# Side-chain changes in an antibody Fv designed against a ParE-like toxin

The starting design was an antibody Fv, modelled with its heavy chain against a helix and a neighbouring strand of the target and its light chain over the adjoining loops. The target was a bacterial protein containing a ParE-like toxin domain, from a type II toxin-antitoxin system. All structures and binding effects described here were computed, and none was measured.

Target sequence: MIVKQSGIFSRRVKKLHPAEKQALDDVVKVIIEDPAIGELKVGDLTGVQVYKYKHKAQQNLLAYRFVEEELILTLLALGSHENFYRDLKKQ

Starting design: VH: QVQLVQSGAEVKKPGASVKVSCKAFGYTFDYHAIHWVRQAPGQGLEWVGWIQPLTDLTRYAQKFQGRVTMTRDTSISTAYMELSRLRSDDTAVYYCARRSVRGGRLDVSWGQGTMVTVSS VL: DIQMTQSPSSVSASVGDRVTIACQASQYISNKLNWYQQRPGKAPQLLIYKASSLQSGVPSRFSGSGSGTDFTLTINSLQPEDFATYYCQQYDNQVFTFGGGTKLEIK

Modelled complex:
């Protein structure tokens, strides 16, 4: 499986503290094992999946696109609810 | 290799609850969702739901909403399915299963099944 | 939840026959469909994933086709070990619905 990052995702990750980055890395491993567990979005975000996780009581949203035929997982956005959907819609 | 070992058969009365366990071996438990699937005698397969052990996220089939709770204990690599307010049509073999697509193909491993009998 | 309609519910066939089994989804699921084989008293075994991809170790006489809502499992040149029950399963949008099953019996 090939894992790619959007520019928006990459910039967000650079701002994470080490513990937050470790939590993200573990969640990415979850998605790599089975991308089907993310919530499929509709409308403007058709083809995007969103996976929810908590880190130190804060809820985080991870957006990705999985192209099953090519085995390409693209990490699109990470953040809180408000920032997250704003960043997703710019892509 | 991957192995899922389930708890033993249960006999319950209507109105009771049952909790089935599924202990995982041979892989990193935290990173893989555990699915629960049941099969009544002579009937087809029925997906009950999944739990993701790392994040504690769950999804249940609509039919089981309000009666099923899936939990896990990551320290012992064990998933649980509890079904409440049992009735006779809950009599079934309950399977746990793990799926993974990381290798570029779907891998599905099943537990041996747990017979739950609900009778007066 | 997405409903899966599987047909026929049973089929009688002879060794050497070609058999097709159909599965229809209540909505578009792309190619997100698996086929399982289950022998009596055993857990199901994966045959085909992504509608048409053969699982490792599955004989080439098994094939899957279809996309969208209509899918087919084909078994060419039936063998004695193929007499079992077959299930489709969709895995679109976090839900993993099975079809009702097709029992394949020896004629």

Numbering is sequential along each chain and follows no antibody scheme. Binder residues are marked heavy or light.

Along the target helix, heavy Y31 hydrogen-bonded to target D26, while heavy L54 and Q52 lay against target V30. Near the helix end, heavy H32, S100, V101 and R102 gathered around target E33, and heavy R99 formed a salt bridge with target D34. Heavy T55 and L57 met target Y51 on the strand. Heavy W50 and light N93 and Q94 covered the target loop from I37 to L40, and light K50 and Y91 reached target E68. Each variant was compared with the reference, the best design up to that point, which was initially the starting design.

1. Set against the reference, the heavy T55->S/heavy R99->H/light Q94->G variant was predicted to bind far less well. Heavy T55 had hydrogen-bonded to target Y51, heavy R99 had paired with target D34, and light Q94 had bonded to the backbone of target I37. The variant could not be placed reliably on the target, so its contacts were unknown and no single change could be blamed.

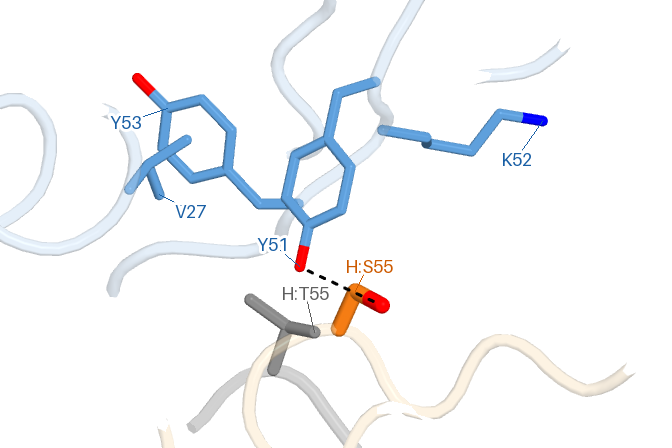
Heavy T55->S near target V27, Y51, K52 and Y53, with the old side chain in gray, the new one in orange and target residues in blue. Each close-up shows one of several predicted models, with close polar atoms joined by dashes; a bond that most other predictions lack is treated as absent in the text.

2. The computed effect of heavy R102->H on binding was unfavorable. Arginine, in CDR-H3, had rested on target I32 and E33 and formed a salt bridge with the latter. Histidine, shorter and mostly neutral, offered that glutamate only a hydrogen bond. The bond from heavy H32 to target E33 was among the other losses, suggesting that arginine's reach and charge also steadied its neighbours.

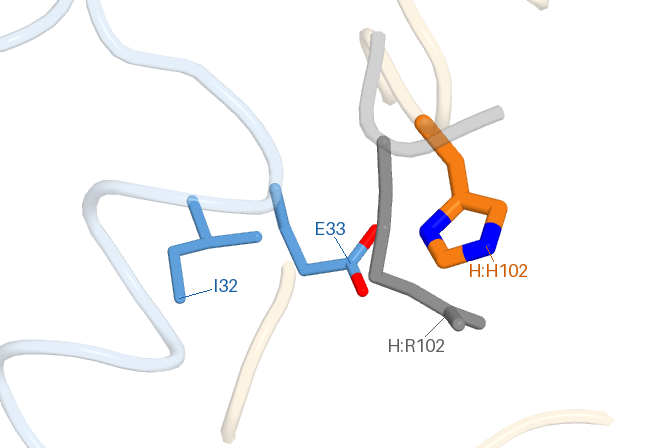
Heavy R102->H beside target I32 and E33.

3. In the heavy Q52->L variant, modelled binding was much weaker than in the reference. The leucine, in CDR-H2, kept glutamine's contact with target V30 and also reached target Y51, while heavy T55 stopped packing against that tyrosine. Heavy Y31 gained contact with target V30. These modest shifts did not explain so large a loss.

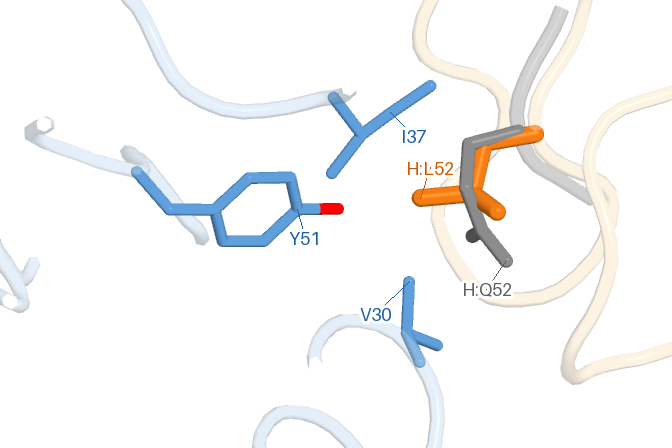
Heavy Q52->L among target V30, I37 and Y51.

4. Heavy L54->Y/light Y91->Q appeared to leave predicted affinity far lower. Heavy L54 had fitted against target D26, V27 and V30 on the helix, and light Y91 had hydrogen-bonded to target E68. No dependable model of the complex emerged. Tyrosine may have been too bulky for the leucine's place, or glutamine too short to reach the glutamate, but neither change was tried alone.

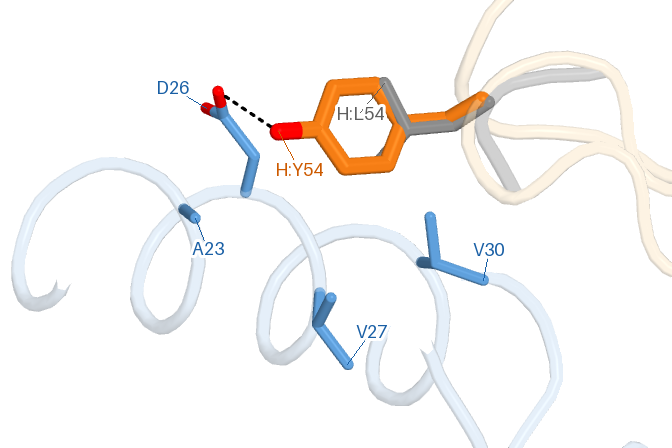
Heavy L54->Y with target A23, D26, V27 and V30.

5. With heavy R102->L/light K50->A, the binder was predicted to underperform the reference by a wide margin. The changes removed positive side chains that had faced target E33 and E68, respectively. How this variant would sit was uncertain, although taking positive charge away from an acidic surface was a plausible cause of the decline.

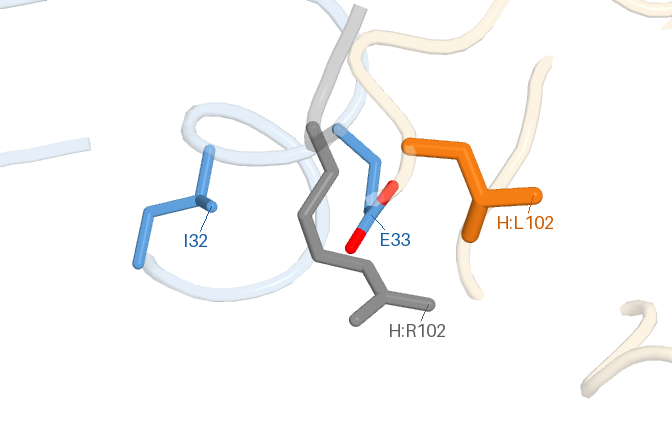
Heavy R102->L next to target I32 and E33.

6. Compared with the reference, heavy Q52->L/heavy L57->E/heavy V101->S gave inferior computed binding. Heavy L52 again touched target V30 and Y51, and heavy E57 added a hydrogen bond to that tyrosine. Heavy S101 kept the backbone bond to target E33 and exchanged packing on target P35 for a hydrogen bond to target D34. Meanwhile, light N31 and Y91 lost their bonds to target E69 and E68. The decline was smaller than with heavy Q52->L alone, so one or both of the other changes may have partly compensated.

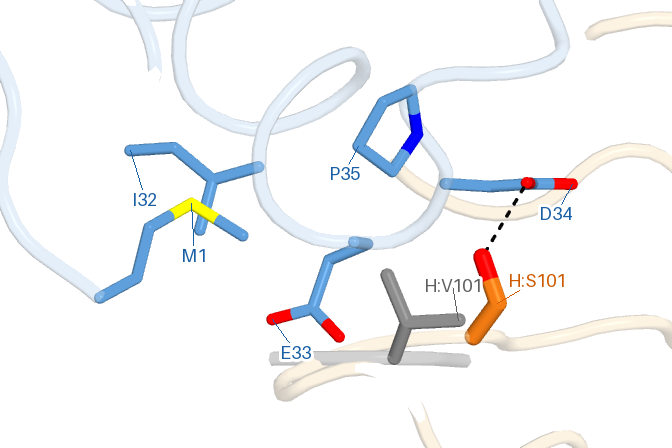
Heavy V101->S near target I32, E33, D34 and P35.

7. For heavy S100->F/light N93->Q, the predicted effect on binding was strongly unfavorable. Heavy S100 had hydrogen-bonded to target E33, and light N93 to the backbone of target L40. The variant had no trustworthy placement. Phenylalanine replaced a small hydroxyl-bearing side chain with a large ring, and glutamine pushed the amide one carbon farther out, so either might have spoiled a close fit.

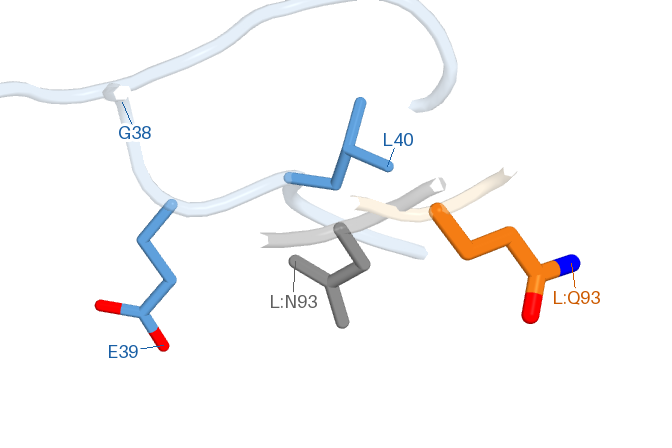
Light N93->Q alongside target G38, E39 and L40.

8. In the heavy Y31->F variant, the hold on the target was computed to be far weaker than in the reference. This CDR-H1 change removed only a hydroxyl group. The ring stayed against target K29 but lost both its hydrogen bond and its packing with target D26. Other contacts lapsed too, including the bond from heavy H32 to target E33. The hydroxyl probably helped to fix the loop's position along the helix.

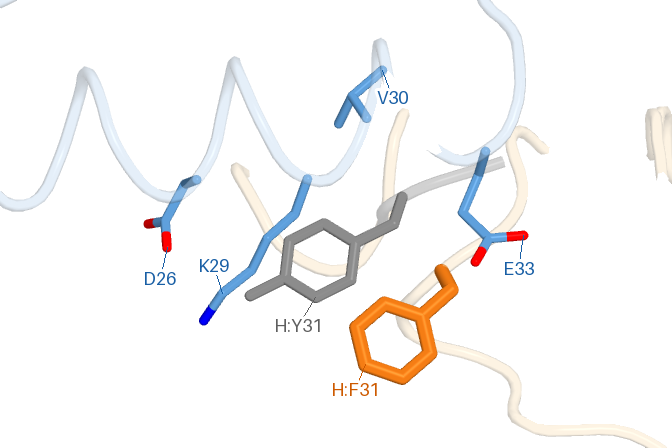
Heavy Y31->F with target D26, K29, V30 and E33.

9. Heavy R99->Y seemed to leave the expected affinity much lower. The arginine, at the base of CDR-H3, had lain against target D34 and formed a salt bridge that a neutral tyrosine could not reproduce. The modelling settled on no clear arrangement, but because this change was made alone, it pointed to that charge pair as an important support.

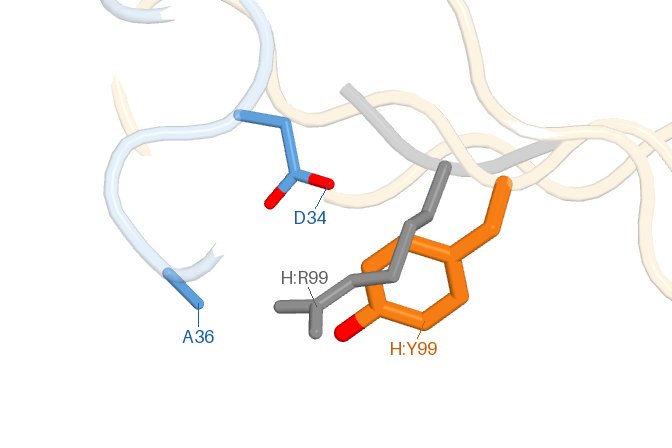
Heavy R99->Y near target D34 and A36.

10. With heavy L57->D, the binder was predicted to outperform the reference. Leucine, in CDR-H2, had simply rested against target Y51. Aspartate preserved that contact and added a hydrogen bond, with no shifts elsewhere. A carboxylate is a good acceptor for a tyrosine hydroxyl, which likely accounted for the gain. This variant became the reference, carrying heavy D57 forward.

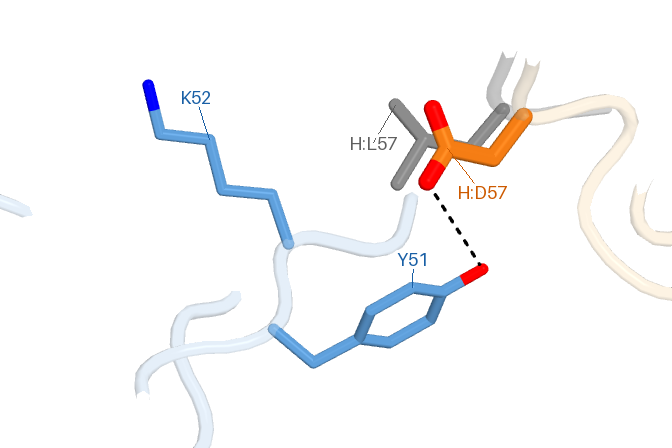
Heavy L57->D beside target Y51 and K52.

11. Set against the new reference, heavy R99->Y/light K50->D was inferior in modelled binding. Heavy Y99 lost the salt bridge to target D34 and found no lasting contact in its place. Light D50 put a negative charge near target E68, where lysine had packed before. Heavy R102 also lost its packing on the helix, although light Y91 gained contact with target A36. Both changes plausibly worsened the match with the target's acidic residues.

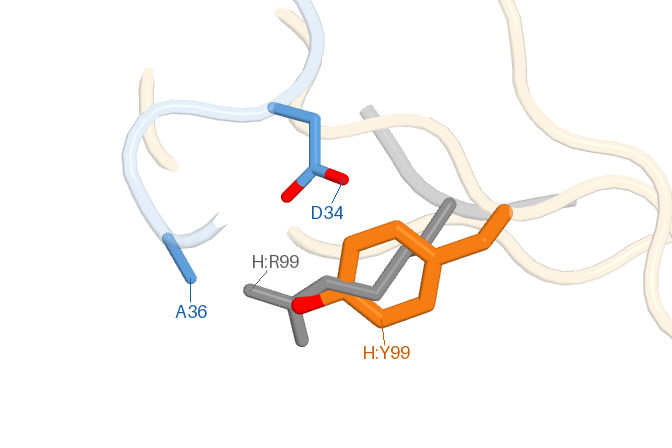
Heavy R99->Y with target D34 and A36.

12. The computed effect of heavy H35->K/heavy R102->N/light K50->R was highly unfavorable to binding. Heavy H35 had made no stable contact, and the lysine only grazed target D34. Heavy N102 hydrogen-bonded to target E33 without the former salt bridge, while light R50 lay against target E68 as lysine had. Heavy T55 also shifted from target Y51 to Y53. Positive charge added elsewhere apparently did not make up for the lost arginine, though the individual effects could not be separated.

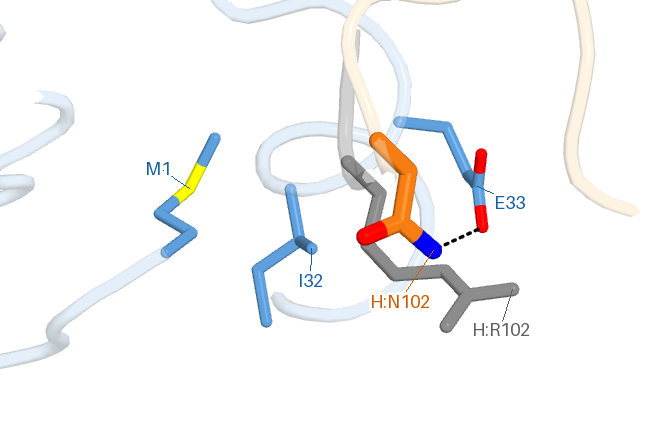
Heavy R102->N near target M1, I32 and E33.

13. In the heavy V101->F/light D92->N variant, predicted binding was stronger than in the reference. Heavy F101 retained the backbone bond to target E33 and leaned on target D34 instead of P35. Light 92 only brushed target L40, before and after. Heavy R102 gained a backbone bond to target E33 and light K50 a salt bridge to target E68, while heavy S100 lost its bond to target E33 and heavy R102 its contact with target I32. The ring may have reseated CDR-H3, and removing a negative charge may have suited the acidic site. Both changes passed into the new reference.

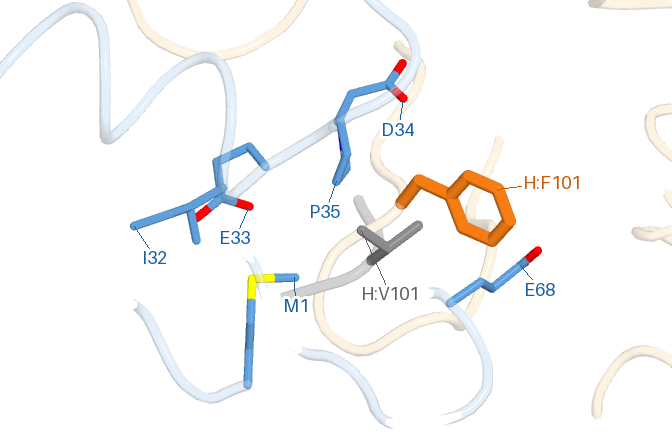
Heavy V101->F among target E33, D34, P35 and E68.

14. Heavy D57->L/heavy S100->T/light N92->Y appeared to leave computed affinity higher. Light Y92, in CDR-L3, packed against target L40, which asparagine had hardly reached. Heavy T100, like the serine it replaced, only skimmed target E33. Returning heavy 57 to leucine gave up the hydrogen bond to target Y51 but kept the packing. Elsewhere, heavy H32 bonded to target E33 and light K32 formed a salt bridge with target E68. Since aspartate had earlier beaten leucine in isolation, the gain probably came from the other changes, with the aromatic ring against the target leucine a reasonable candidate. The whole variant became the reference.

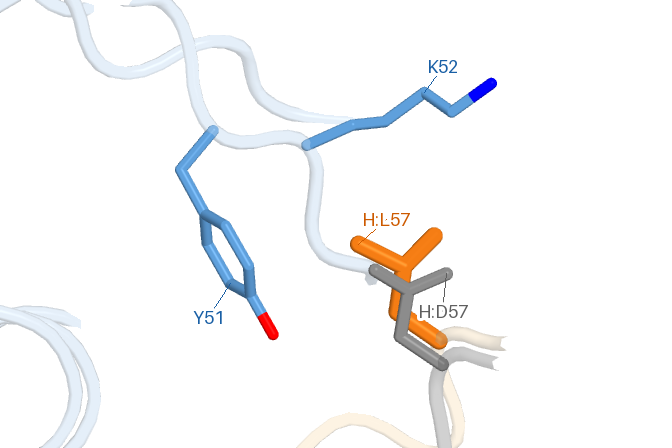
Heavy D57->L next to target Y51 and K52.

15. With heavy Y31->H/heavy W50->E, the binder was predicted to fall far short of the reference. Histidine lost the tyrosine's contacts with target D26 and K29 and made only glancing contact with target V30 and E33. Glutamate found no steady partner where tryptophan had covered target I37. New bonds from heavy R59 and T100 to the target backbone seemingly could not offset the loss of these aromatic contacts.

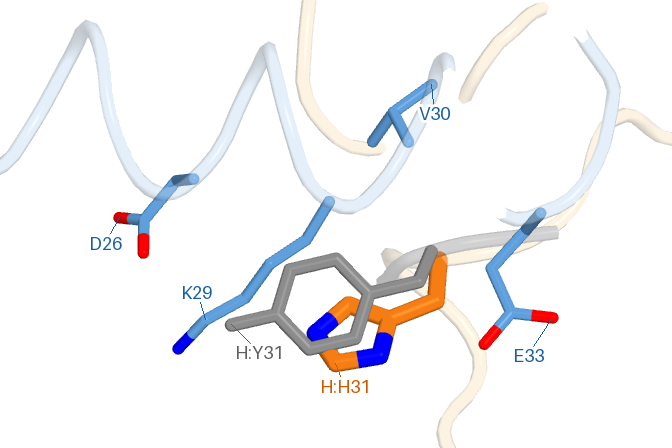
Heavy Y31->H near target D26, K29, V30 and E33.

16. Compared with the reference, the light N93->D variant showed poorer predicted binding. Asparagine had packed against target L40 and hydrogen-bonded to its backbone, whereas aspartate made no persistent contact. Heavy H32 lost its bond to target E33, although heavy F101 reached target E68. The old and new side chains are almost the same size, so the likely cause was the missing hydrogen-bond donor or the added negative charge near target E39.

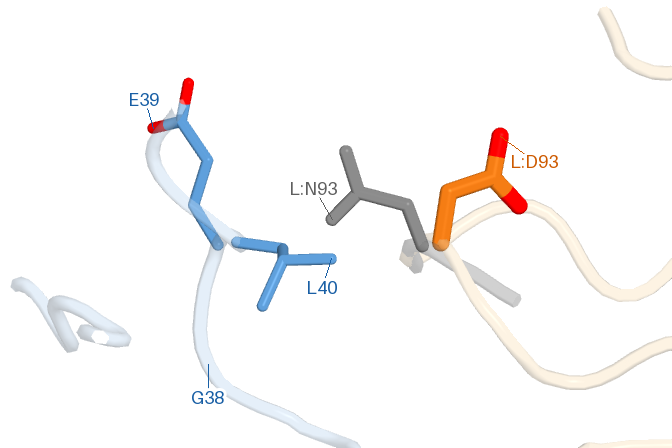
Light N93->D beside target G38, E39 and L40.

17. For heavy L57->T/heavy F101->G/light N93->S, the modelled effect on binding was markedly unfavorable. Heavy T57 kept its contact with target Y51 and added a hydrogen bond. However, heavy G101 scarcely met target E33 and D34, and the backbone bonds from heavy 101 and 102 to target E33 disappeared. Light S93 no longer held target L40. Glycine may have loosened CDR-H3, and serine may have been too short to reach the target loop.

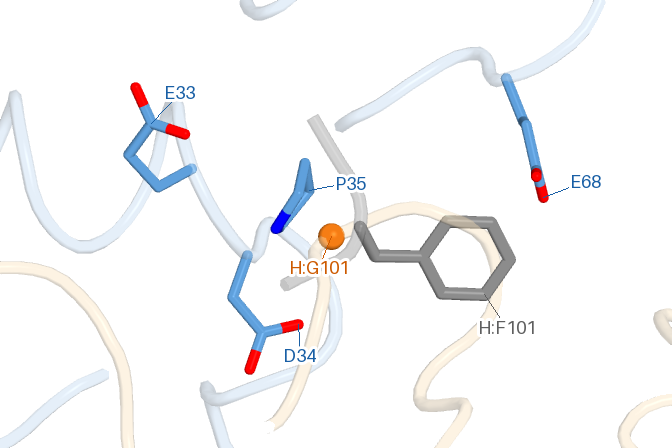
Heavy F101->G with target E33, D34, P35 and E68.

The best design overall was variant 14, which had a confidently modelled interface and was predicted to bind far better than the start. Its net changes were heavy S100->T/heavy V101->F/light D92->Y, with heavy 57 back at its original leucine.

Final design: VH: QVQLVQSGAEVKKPGASVKVSCKAFGYTFDYHAIHWVRQAPGQGLEWVGWIQPLTDLTRYAQKFQGRVTMTRDTSISTAYMELSRLRSDDTAVYYCARRTFRGGRLDVSWGQGTMVTVSS VL: DIQMTQSPSSVSASVGDRVTIACQASQYISNKLNWYQQRPGKAPQLLIYKASSLQSGVPSRFSGSGSGTDFTLTINSLQPEDFATYYCQQYYNQVFTFGGGTKLEIK

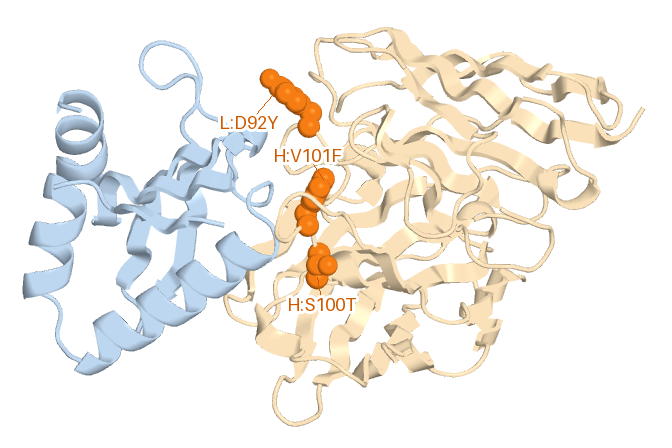
The whole final complex, with the target in pale blue, the binder in pale orange and the side chains that differ from the start as orange spheres.

For this target, the predictions favored well-placed positive charge opposite the acidic residues: arginines at heavy 99 and 102 for target D34 and E33, and lysines at light 32 and 50 for target E68. In the best design, target E33 was also held by heavy H32 and by the CDR-H3 backbone, with phenylalanine at heavy 101 lying against target D34. Along the helix, the predictions favored tyrosine with its hydroxyl at heavy 31, glutamine over leucine at heavy 52 and, less certainly, leucine at heavy 54. At target Y51, heavy T55 supplied a hydrogen bond, and heavy 57 accepted leucine, although aspartate did better in the only direct comparison.

On the target loop from I37 to L40, the favored arrangement combined aromatic side chains at heavy 50 and light 92 with amides at light 93 and 94 that bonded to the target backbone. Of these positions, only light 93 was changed alone. The predictions argued against replacing either arginine, placing an acid at light 93 or dropping the heavy Y31 hydroxyl. On the weaker evidence of combined changes, they also disfavored an acid at light 50, large rings at heavy 54 or 100, and glycine at heavy 101.